The binder covers a broad, mixed surface of MraZ, a transcriptional regulator from Paracoccaceae. Helices supply leucines and aromatic rings along with charged side chains, strands add more aromatics and a glutamate, and a loop presents a glycine, a methionine and a proline in a row. The starting design is a 74-residue minibinder that meets this surface with two helices. Every structure and binding outcome here is a computational prediction, and none comes from an assay.

Target: MIRRFRGESVHKVDQKGRVSVPAPFRRVLEEGDPDWGPGQNPTLVLIYGMPSGCLEGFTVEGATRLDEKVSKLPSFSPQRKALERLLNTQSIYAQVDENGRMVLPQRLRDRFNLTDEALFAGMGEHFQIWAPADYAQDMVDLDAWRDGLADGEDPFAALDALPGGES

Starting binder: MTEEKKERIRELEAEADRLLQRIMRILYRLERLEDSGDDSPEARAMKRILRYMFWRLLYRLAEVVDQIEEVKAQ

Modelled complex:
Amino acid sequence: MIRRFRGESVHKVDQKGRVSVPAPFRRVLEEGDPDWGPGQNPTLVLIYGMPSGCLEGFTVEGATRLDEKVSKLPSFSPQRKALERLLNTQSIYAQVDENGRMVLPQRLRDRFNLTDEALFAGMGEHFQIWAPADYAQDMVDLDAWRDGLADGEDPFAALDALPGGES
Amino acid sequence: MTEEKKERIRELEAEADRLLQRIMRILYRLERLEDSGDDSPEARAMKRILRYMFWRLLYRLAEVVDQIEEVKAQ
Repeated sequence: MIRRFRGESVHKVDQKGRVSVPAPFRRVLEEGDPDWGPGQNPTLVLIYGMPSGCLEGFTVEGATRLDEKVSKLPSFSPQRKALERLLNTQSIYAQVDENGRMVLPQRLRDRFNLTDEALFAGMGEHFQIWAPADYAQDMVDLDAWRDGLADGEDPFAALDALPGGES
Repeated sequence: MTEEKKERIRELEAEADRLLQRIMRILYRLERLEDSGDDSPEARAMKRILRYMFWRLLYRLAEVVDQIEEVKAQ
């Protein structure tokens, strides 16, 4: 049984981009790392290509499982290619060091506003990394959107009516 | 393979196709919102909802692929 990423916590990011990975998240990363063993450091996968305000973090096994399932989609599907780009091209490996820290590359810190603090949010099979202010604002905006839905409105219909795309 | 298994696989493949179509619409709309530069509270909330739905649907798609493989192995 693989442990899940649960909870949220805020950690400082130092001048070199090092940030502590929450201890419970490190246990999940170790369990999901086929190459991990005593005396070694666990690896994780960060996906940064989502058009959104956060990094998406995965165990190696979790990311591999998604890659495997996507690879079983039709080979000439533009949809498969787009998912493969997201999961593989727009991702990096990161390693948690012996002190429980990982280094966030400068370009990702700049893009996601992760130069001072990083909020880790567990999402079950994966997790997210946010600037805390962006995370707090997202929660307020989500509540406002939910309050604006008409009674009985289908959330999927609302998604189909989004700006920049007509359904 | 029995006709019952073939029909079940066709149903699962149709579900996978519907999920994939919805996933691609979500990615397209996320890209359009990001490209627009719209930083309004409404745009930010929509990006969060779309991101949540993207992962939910992708994990569901992975489950459907698993189900297809299970039926084939019976």

Each mutant makes one substitution in the reference, meaning the best design so far, and is compared with it.

## Mutant 1: R22K

Up, down, or flat: predicted binding after R22K?

Result: Flat. On the binder's first helix, R22 rests against the target's F156, while lysine only grazes F156 and D160. The positive charge is preserved, and the closer contact seems dispensable. The starting design remains the reference.

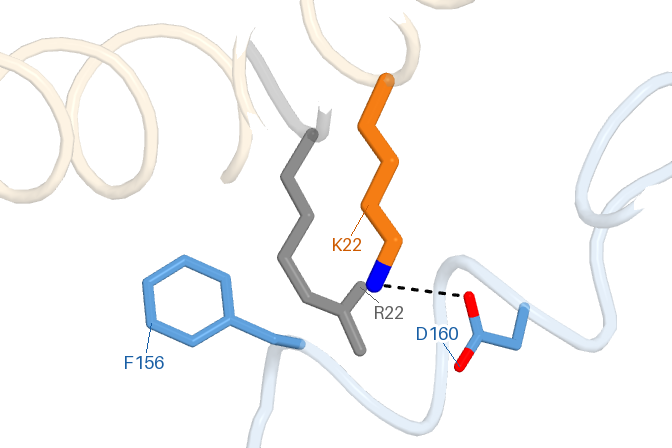
R22K beside F156 and D160, with the old side chain in gray, the new one in orange and target residues in blue. Throughout, dashed lines are the polar contacts of just the one model drawn; the text goes by what most predictions agree on, which may be fewer bonds.

## Mutant 2: M53V

What is the expected binding outcome of M53V?

Result: Probably unchanged binding. M53, on the second helix, lies against target residues F156 and L159, and the shorter valine reaches only L159. Elsewhere, binder E69 gains salt bridges while R25 loses one, so the changes may offset each other. Methionine stays.

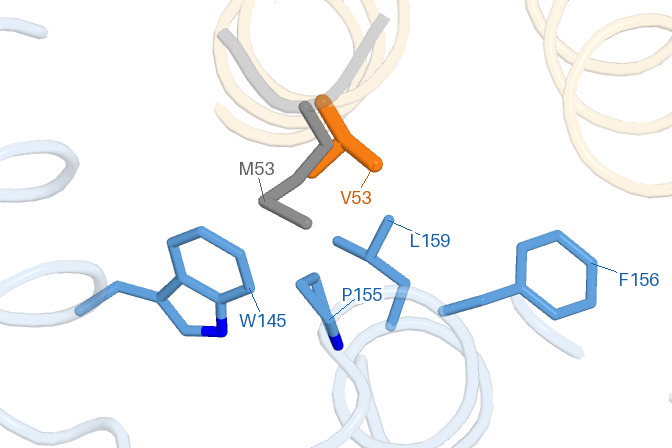
M53V with target residues W145, P155, F156 and L159.

## Mutant 3: L30K

Which direction does the modelled affinity move with L30K?

Result: Downward. L30 on the first helix sits against the target's loop residue P51. Lysine keeps that contact, reaches M50 and hydrogen bonds to the G49 backbone, so the contacts alone do not explain the loss. Holding a charge against nonpolar side chains may cost more than the new bond returns. Leucine stays.

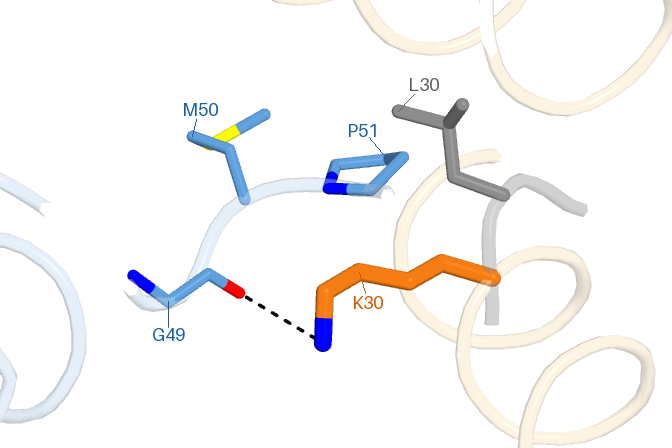
L30K beside the target's G49, M50 and P51.

## Mutant 4: R48H

Is computed binding up, down, or flat after R48H?

Result: Up. R48 on the second helix forms a salt bridge with the target's D138. Histidine hydrogen bonds to that aspartate instead and also leans on L142, suggesting that a compact polar ring suits a spot where an acid adjoins a leucine.

Nearby, binder residues R44, A45 and I49 gain contacts with the target's D141, W145 and L159, respectively, although binder R22, R25 and R51 lose contacts. The benefit may therefore extend along this stretch of helix. R48H is carried forward in the new reference.

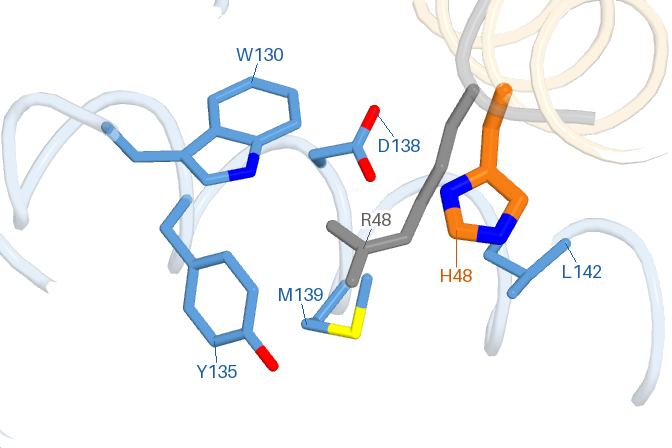
R48H among target residues W130, Y135, D138, M139 and L142.

## Mutant 5: W55L

What should we expect for binding with W55L?

Result: Probably greatly diminished binding. W55 on the second helix nestles against the target's M50, E56, F58 and H126, and hydrogen bonds to E56. Leucine makes only glancing contacts there. It has neither the broad ring nor a side-chain hydrogen bond donor, which likely accounts for the large loss. Tryptophan stays.

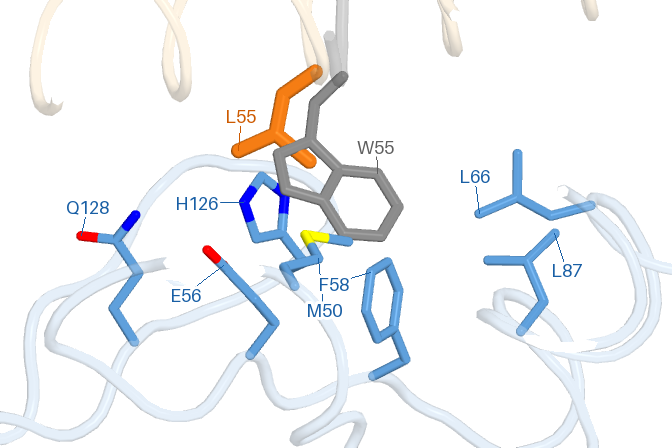
W55L with target residues including M50, E56, F58, H126 and Q128.

## Mutant 6: E34Q

Which way does predicted affinity move with E34Q?

Result: Nowhere; it stays put. Glutamate and glutamine are similar in shape, and either one touches the target's P51 from the first helix. The charge appears to matter little, and the reference is unchanged.

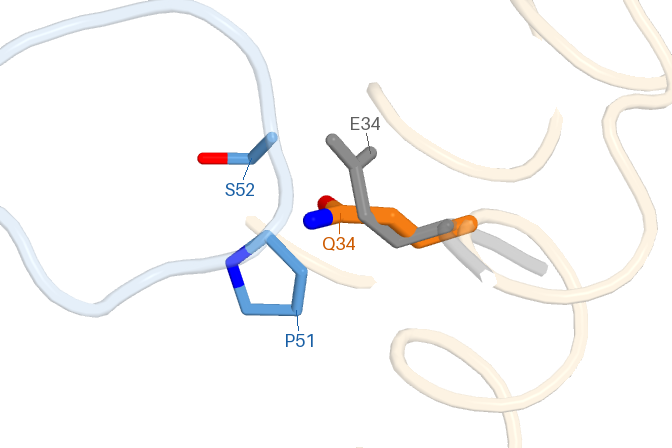
E34Q next to the target's P51 and S52.

## Mutant 7: W55Y

Up, down, or flat: modelled binding after W55Y?

Result: Far down. Tyrosine preserves the contacts with the target's E56, F58 and H126, but loses M50 and the hydrogen bond to E56. Taken with the leucine mutant, this suggests that being hydrophobic or aromatic is not enough: the site seems to need tryptophan's reach and the placement of its ring NH. W55 is retained.

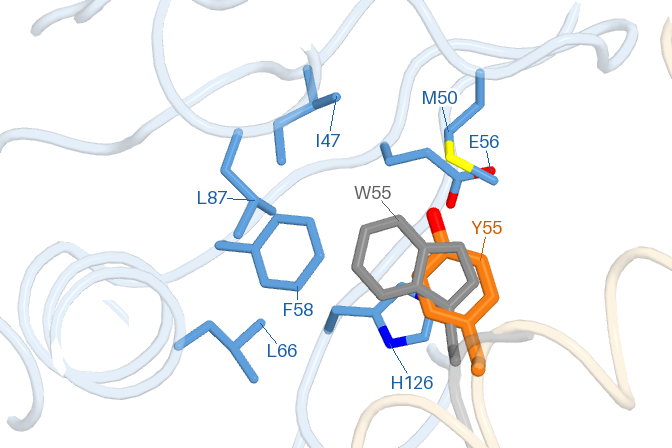
W55Y with target residues including I47, M50, E56, F58 and H126.

## Mutant 8: L27Y

What is the expected effect of L27Y on binding?

Result: Probably improved binding. L27 on the first helix only brushes the target's M50 and L83. Tyrosine settles against M50, P51 and L86 and hydrogen bonds to the G49 backbone. Its ring plausibly covers the nonpolar surface while its hydroxyl satisfies the backbone without introducing a charge.

Binder L20 also gains the target's R80, and contact with target L83 passes from binder F54 to L58. The new reference carries both L27Y and R48H.

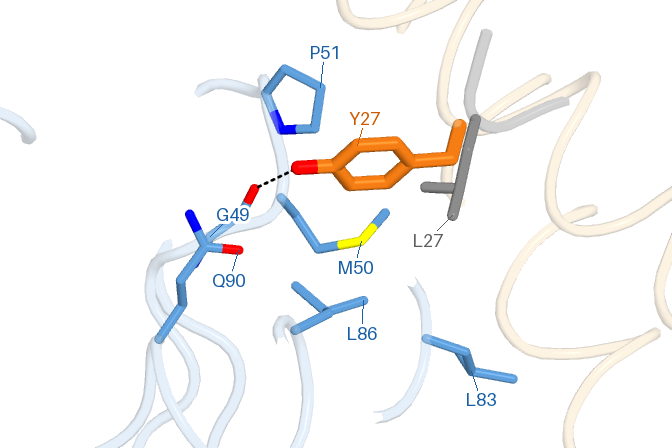
L27Y among target residues G49, M50, P51, L83, L86 and Q90.

## Mutant 9: Y59L

In which direction does Y59L move the computed affinity?

Result: Downward. Y59 on the second helix contacts the target's L66, E125 and H126, with a hydrogen bond to H126. Leucine keeps only E125. Losing the ring and its hydroxyl probably outweighs the contacts that binder F54 and W55 pick up, though this mutant cannot tell us which part of tyrosine matters more. Y59 stays.

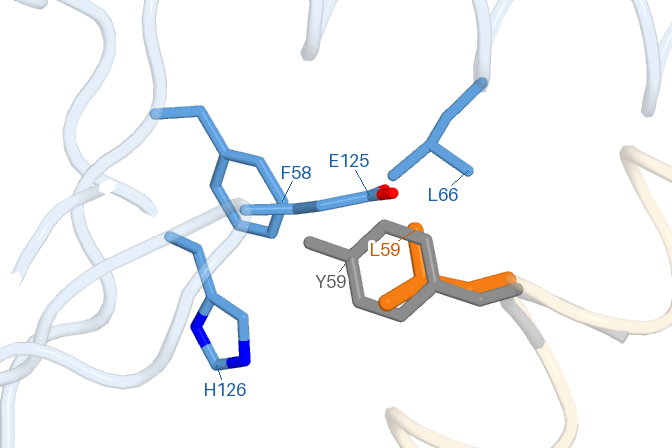
Y59L with the target's F58, L66, E125 and H126.

## Mutant 10: M53R

Does predicted binding go up, go down, or stay flat after M53R?

Result: Flat. Arginine gives up methionine's nonpolar contacts with the target's F156 and L159 and forms a salt bridge with D160. This looks like an even trade, and the reference keeps M53.

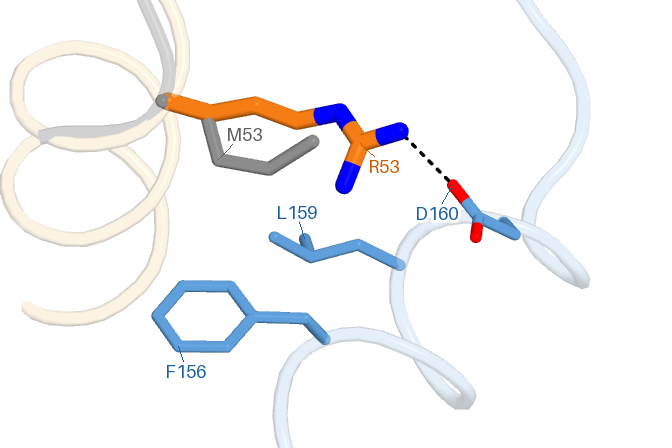
M53R beside target residues F156, L159 and D160.

## Mutant 11: E13Q

What binding outcome is expected from E13Q?

Result: Probably unchanged binding. E13 on the first helix lies against the target's loop residue P74, and glutamine does the same. Proline offers no charge to pair with, which may be why neutralizing the glutamate has little effect. E13 stays.

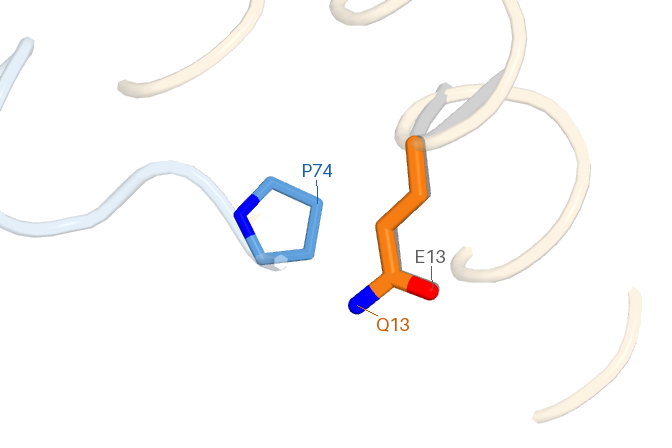
E13Q next to the target's P74.

## Mutant 12: M46I

Where does the modelled affinity move with M46I?

Result: Nowhere; it holds steady. From the second helix, both methionine and isoleucine meet the target's L159 and L162. These leucines seem to accept a flexible or a branched hydrophobic partner equally well. The reference keeps M46.

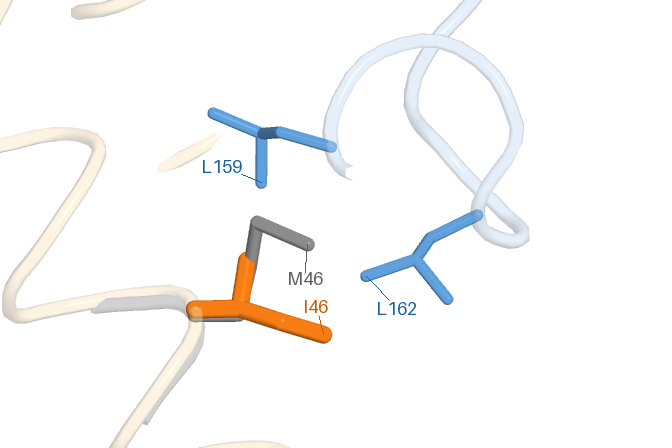
M46I with target residues L159 and L162.

## Mutant 13: E34Q alongside Y27

Up, down, or flat: computed binding after E34Q, now that the binder carries Y27?

Result: Flat again. Glutamine preserves the contact with the target's P51. Binder R22 gains a salt bridge to target D160 and binder R51 a hydrogen bond to the target's S52 backbone, while binder R29 loses target G165. These shifts bring no clear advantage, so E34 stays.

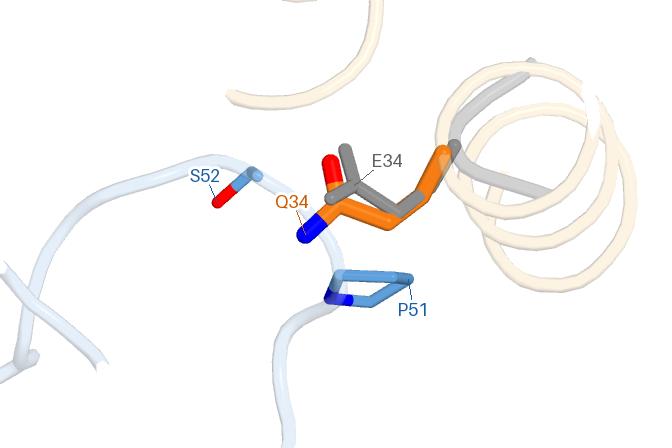
E34Q beside target residues P51 and S52.

## Mutant 14: Q21Y

What is the expected binding outcome of Q21Y?

Result: Probably unchanged binding. Q21 on the first helix has no lasting contact with the target, and tyrosine merely skims the target's Q79, while binder E34 slips off target P51. A larger ring seems to offer little with so little surface to rest on. It is not adopted.

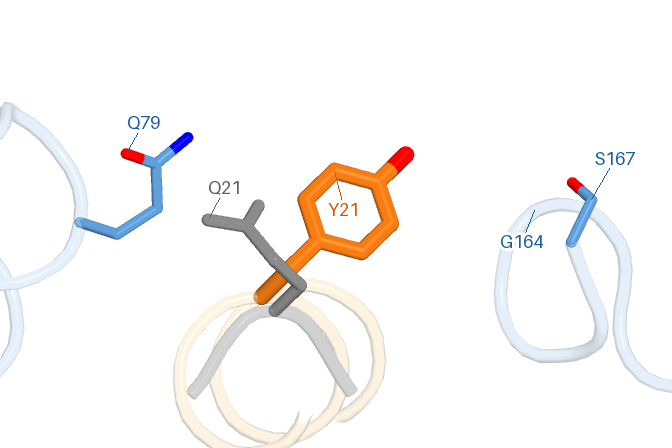
Q21Y with the target's Q79, G164 and S167.

## Mutant 15: L57N

Which direction does predicted affinity take with L57N?

Result: Neither; it stays put. Although position 57 lies between interface residues on the second helix, neither leucine nor asparagine engages the target steadily. That probably explains why a switch from nonpolar to polar is tolerated. L57 remains.

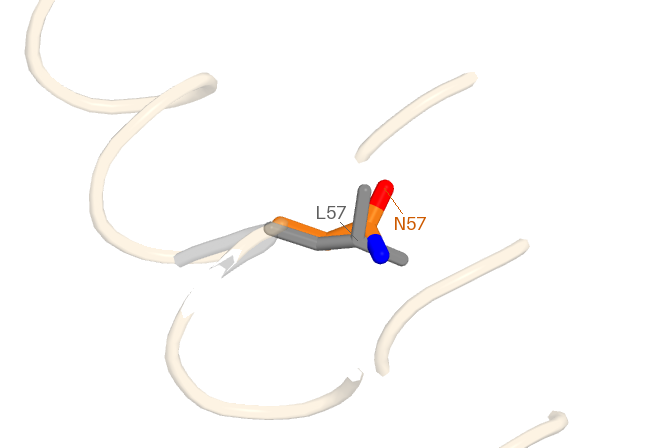
L57N, with no target residue close enough to be drawn.

## Mutant 16: D17M

Is modelled binding up, down, or flat after D17M?

Result: Flat. D17 on the first helix makes no persistent contact, whereas methionine reaches the target's P74, and binder L20 gains target L83. The added contacts yield no clear predicted gain, perhaps because P74 lies toward the edge of the site. D17 stays.

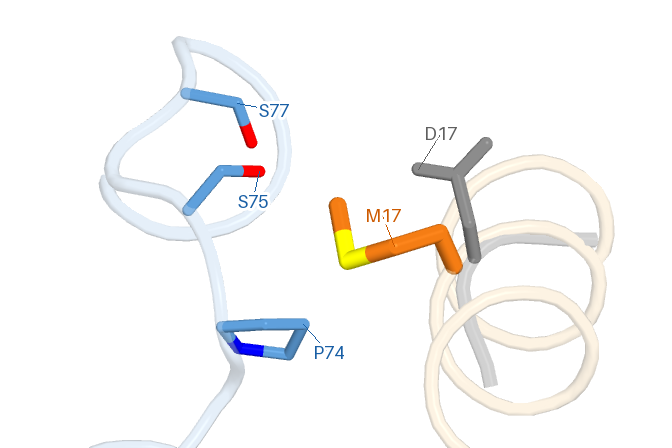
D17M near target residues P74, S75 and S77.

## Mutant 17: Y27N

What is Y27N expected to do to binding?

Result: Probably diminish it. Asparagine only grazes the target's P51, giving up M50, L86 and the hydrogen bond to the G49 backbone. It can form hydrogen bonds but appears too short to make this one, and it has no ring to cover the nonpolar surface. Y27 is kept.

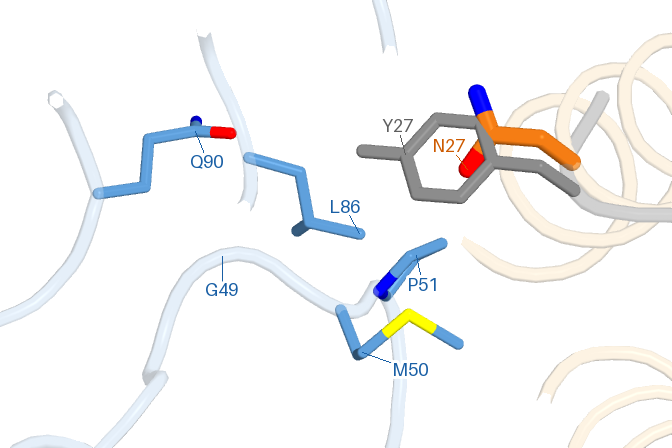
Y27N with the target's G49, M50, P51, L86 and Q90.

## What MraZ wants from a binder

The best design carries L27Y and R48H. Its predicted binding is far better than that of the starting design, and its interface is modelled with confidence.

Final binder: MTEEKKERIRELEAEADRLLQRIMRIYYRLERLEDSGDDSPEARAMKHILRYMFWRLLYRLAEVVDQIEEVKAQ

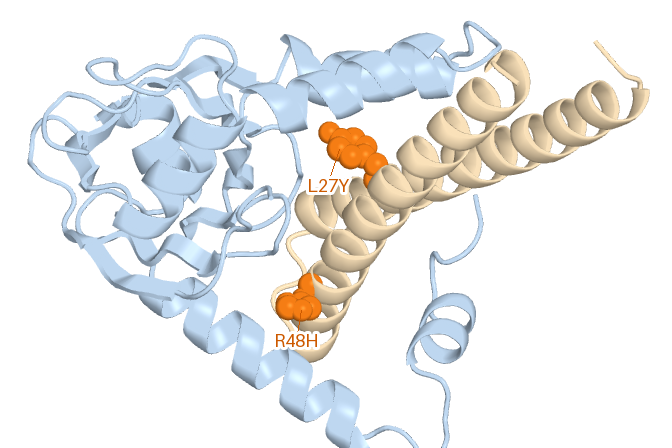
The final complex, with the target in pale blue, the binder in pale orange and the substituted side chains Y27 and H48 as orange spheres.

The predictions favor rings that cover target surface and make a hydrogen bond at the same time. On the binder's second helix, that means tryptophan at 55, the most sensitive position tested, lying against the target's M50 and bonding to E56. It also means tyrosine at 59 for the target's H126, and histidine over arginine at 48 for D138 and L142. On the first helix, tyrosine at 27 joins the target's G49 backbone to the nonpolar patch of M50, P51 and L86.

Around these, the modelled binder makes hydrophobic contacts through L20, M24, I49, F54 and L58, and salt bridges through R44, R51, D66 and E69, though none of these was tested by substitution. Binder positions 13, 17, 21, 22, 34, 46, 53 and 57 tolerate the replacements tried without a predicted gain.

The predictions argue against leucine or even tyrosine at 55, leucine at 59, a short polar side chain such as asparagine at 27, and lysine in place of leucine at 30. An extra contact or hydrogen bond does not reliably help, and the favored side chains appear to suit both the polar and the nonpolar parts of their site.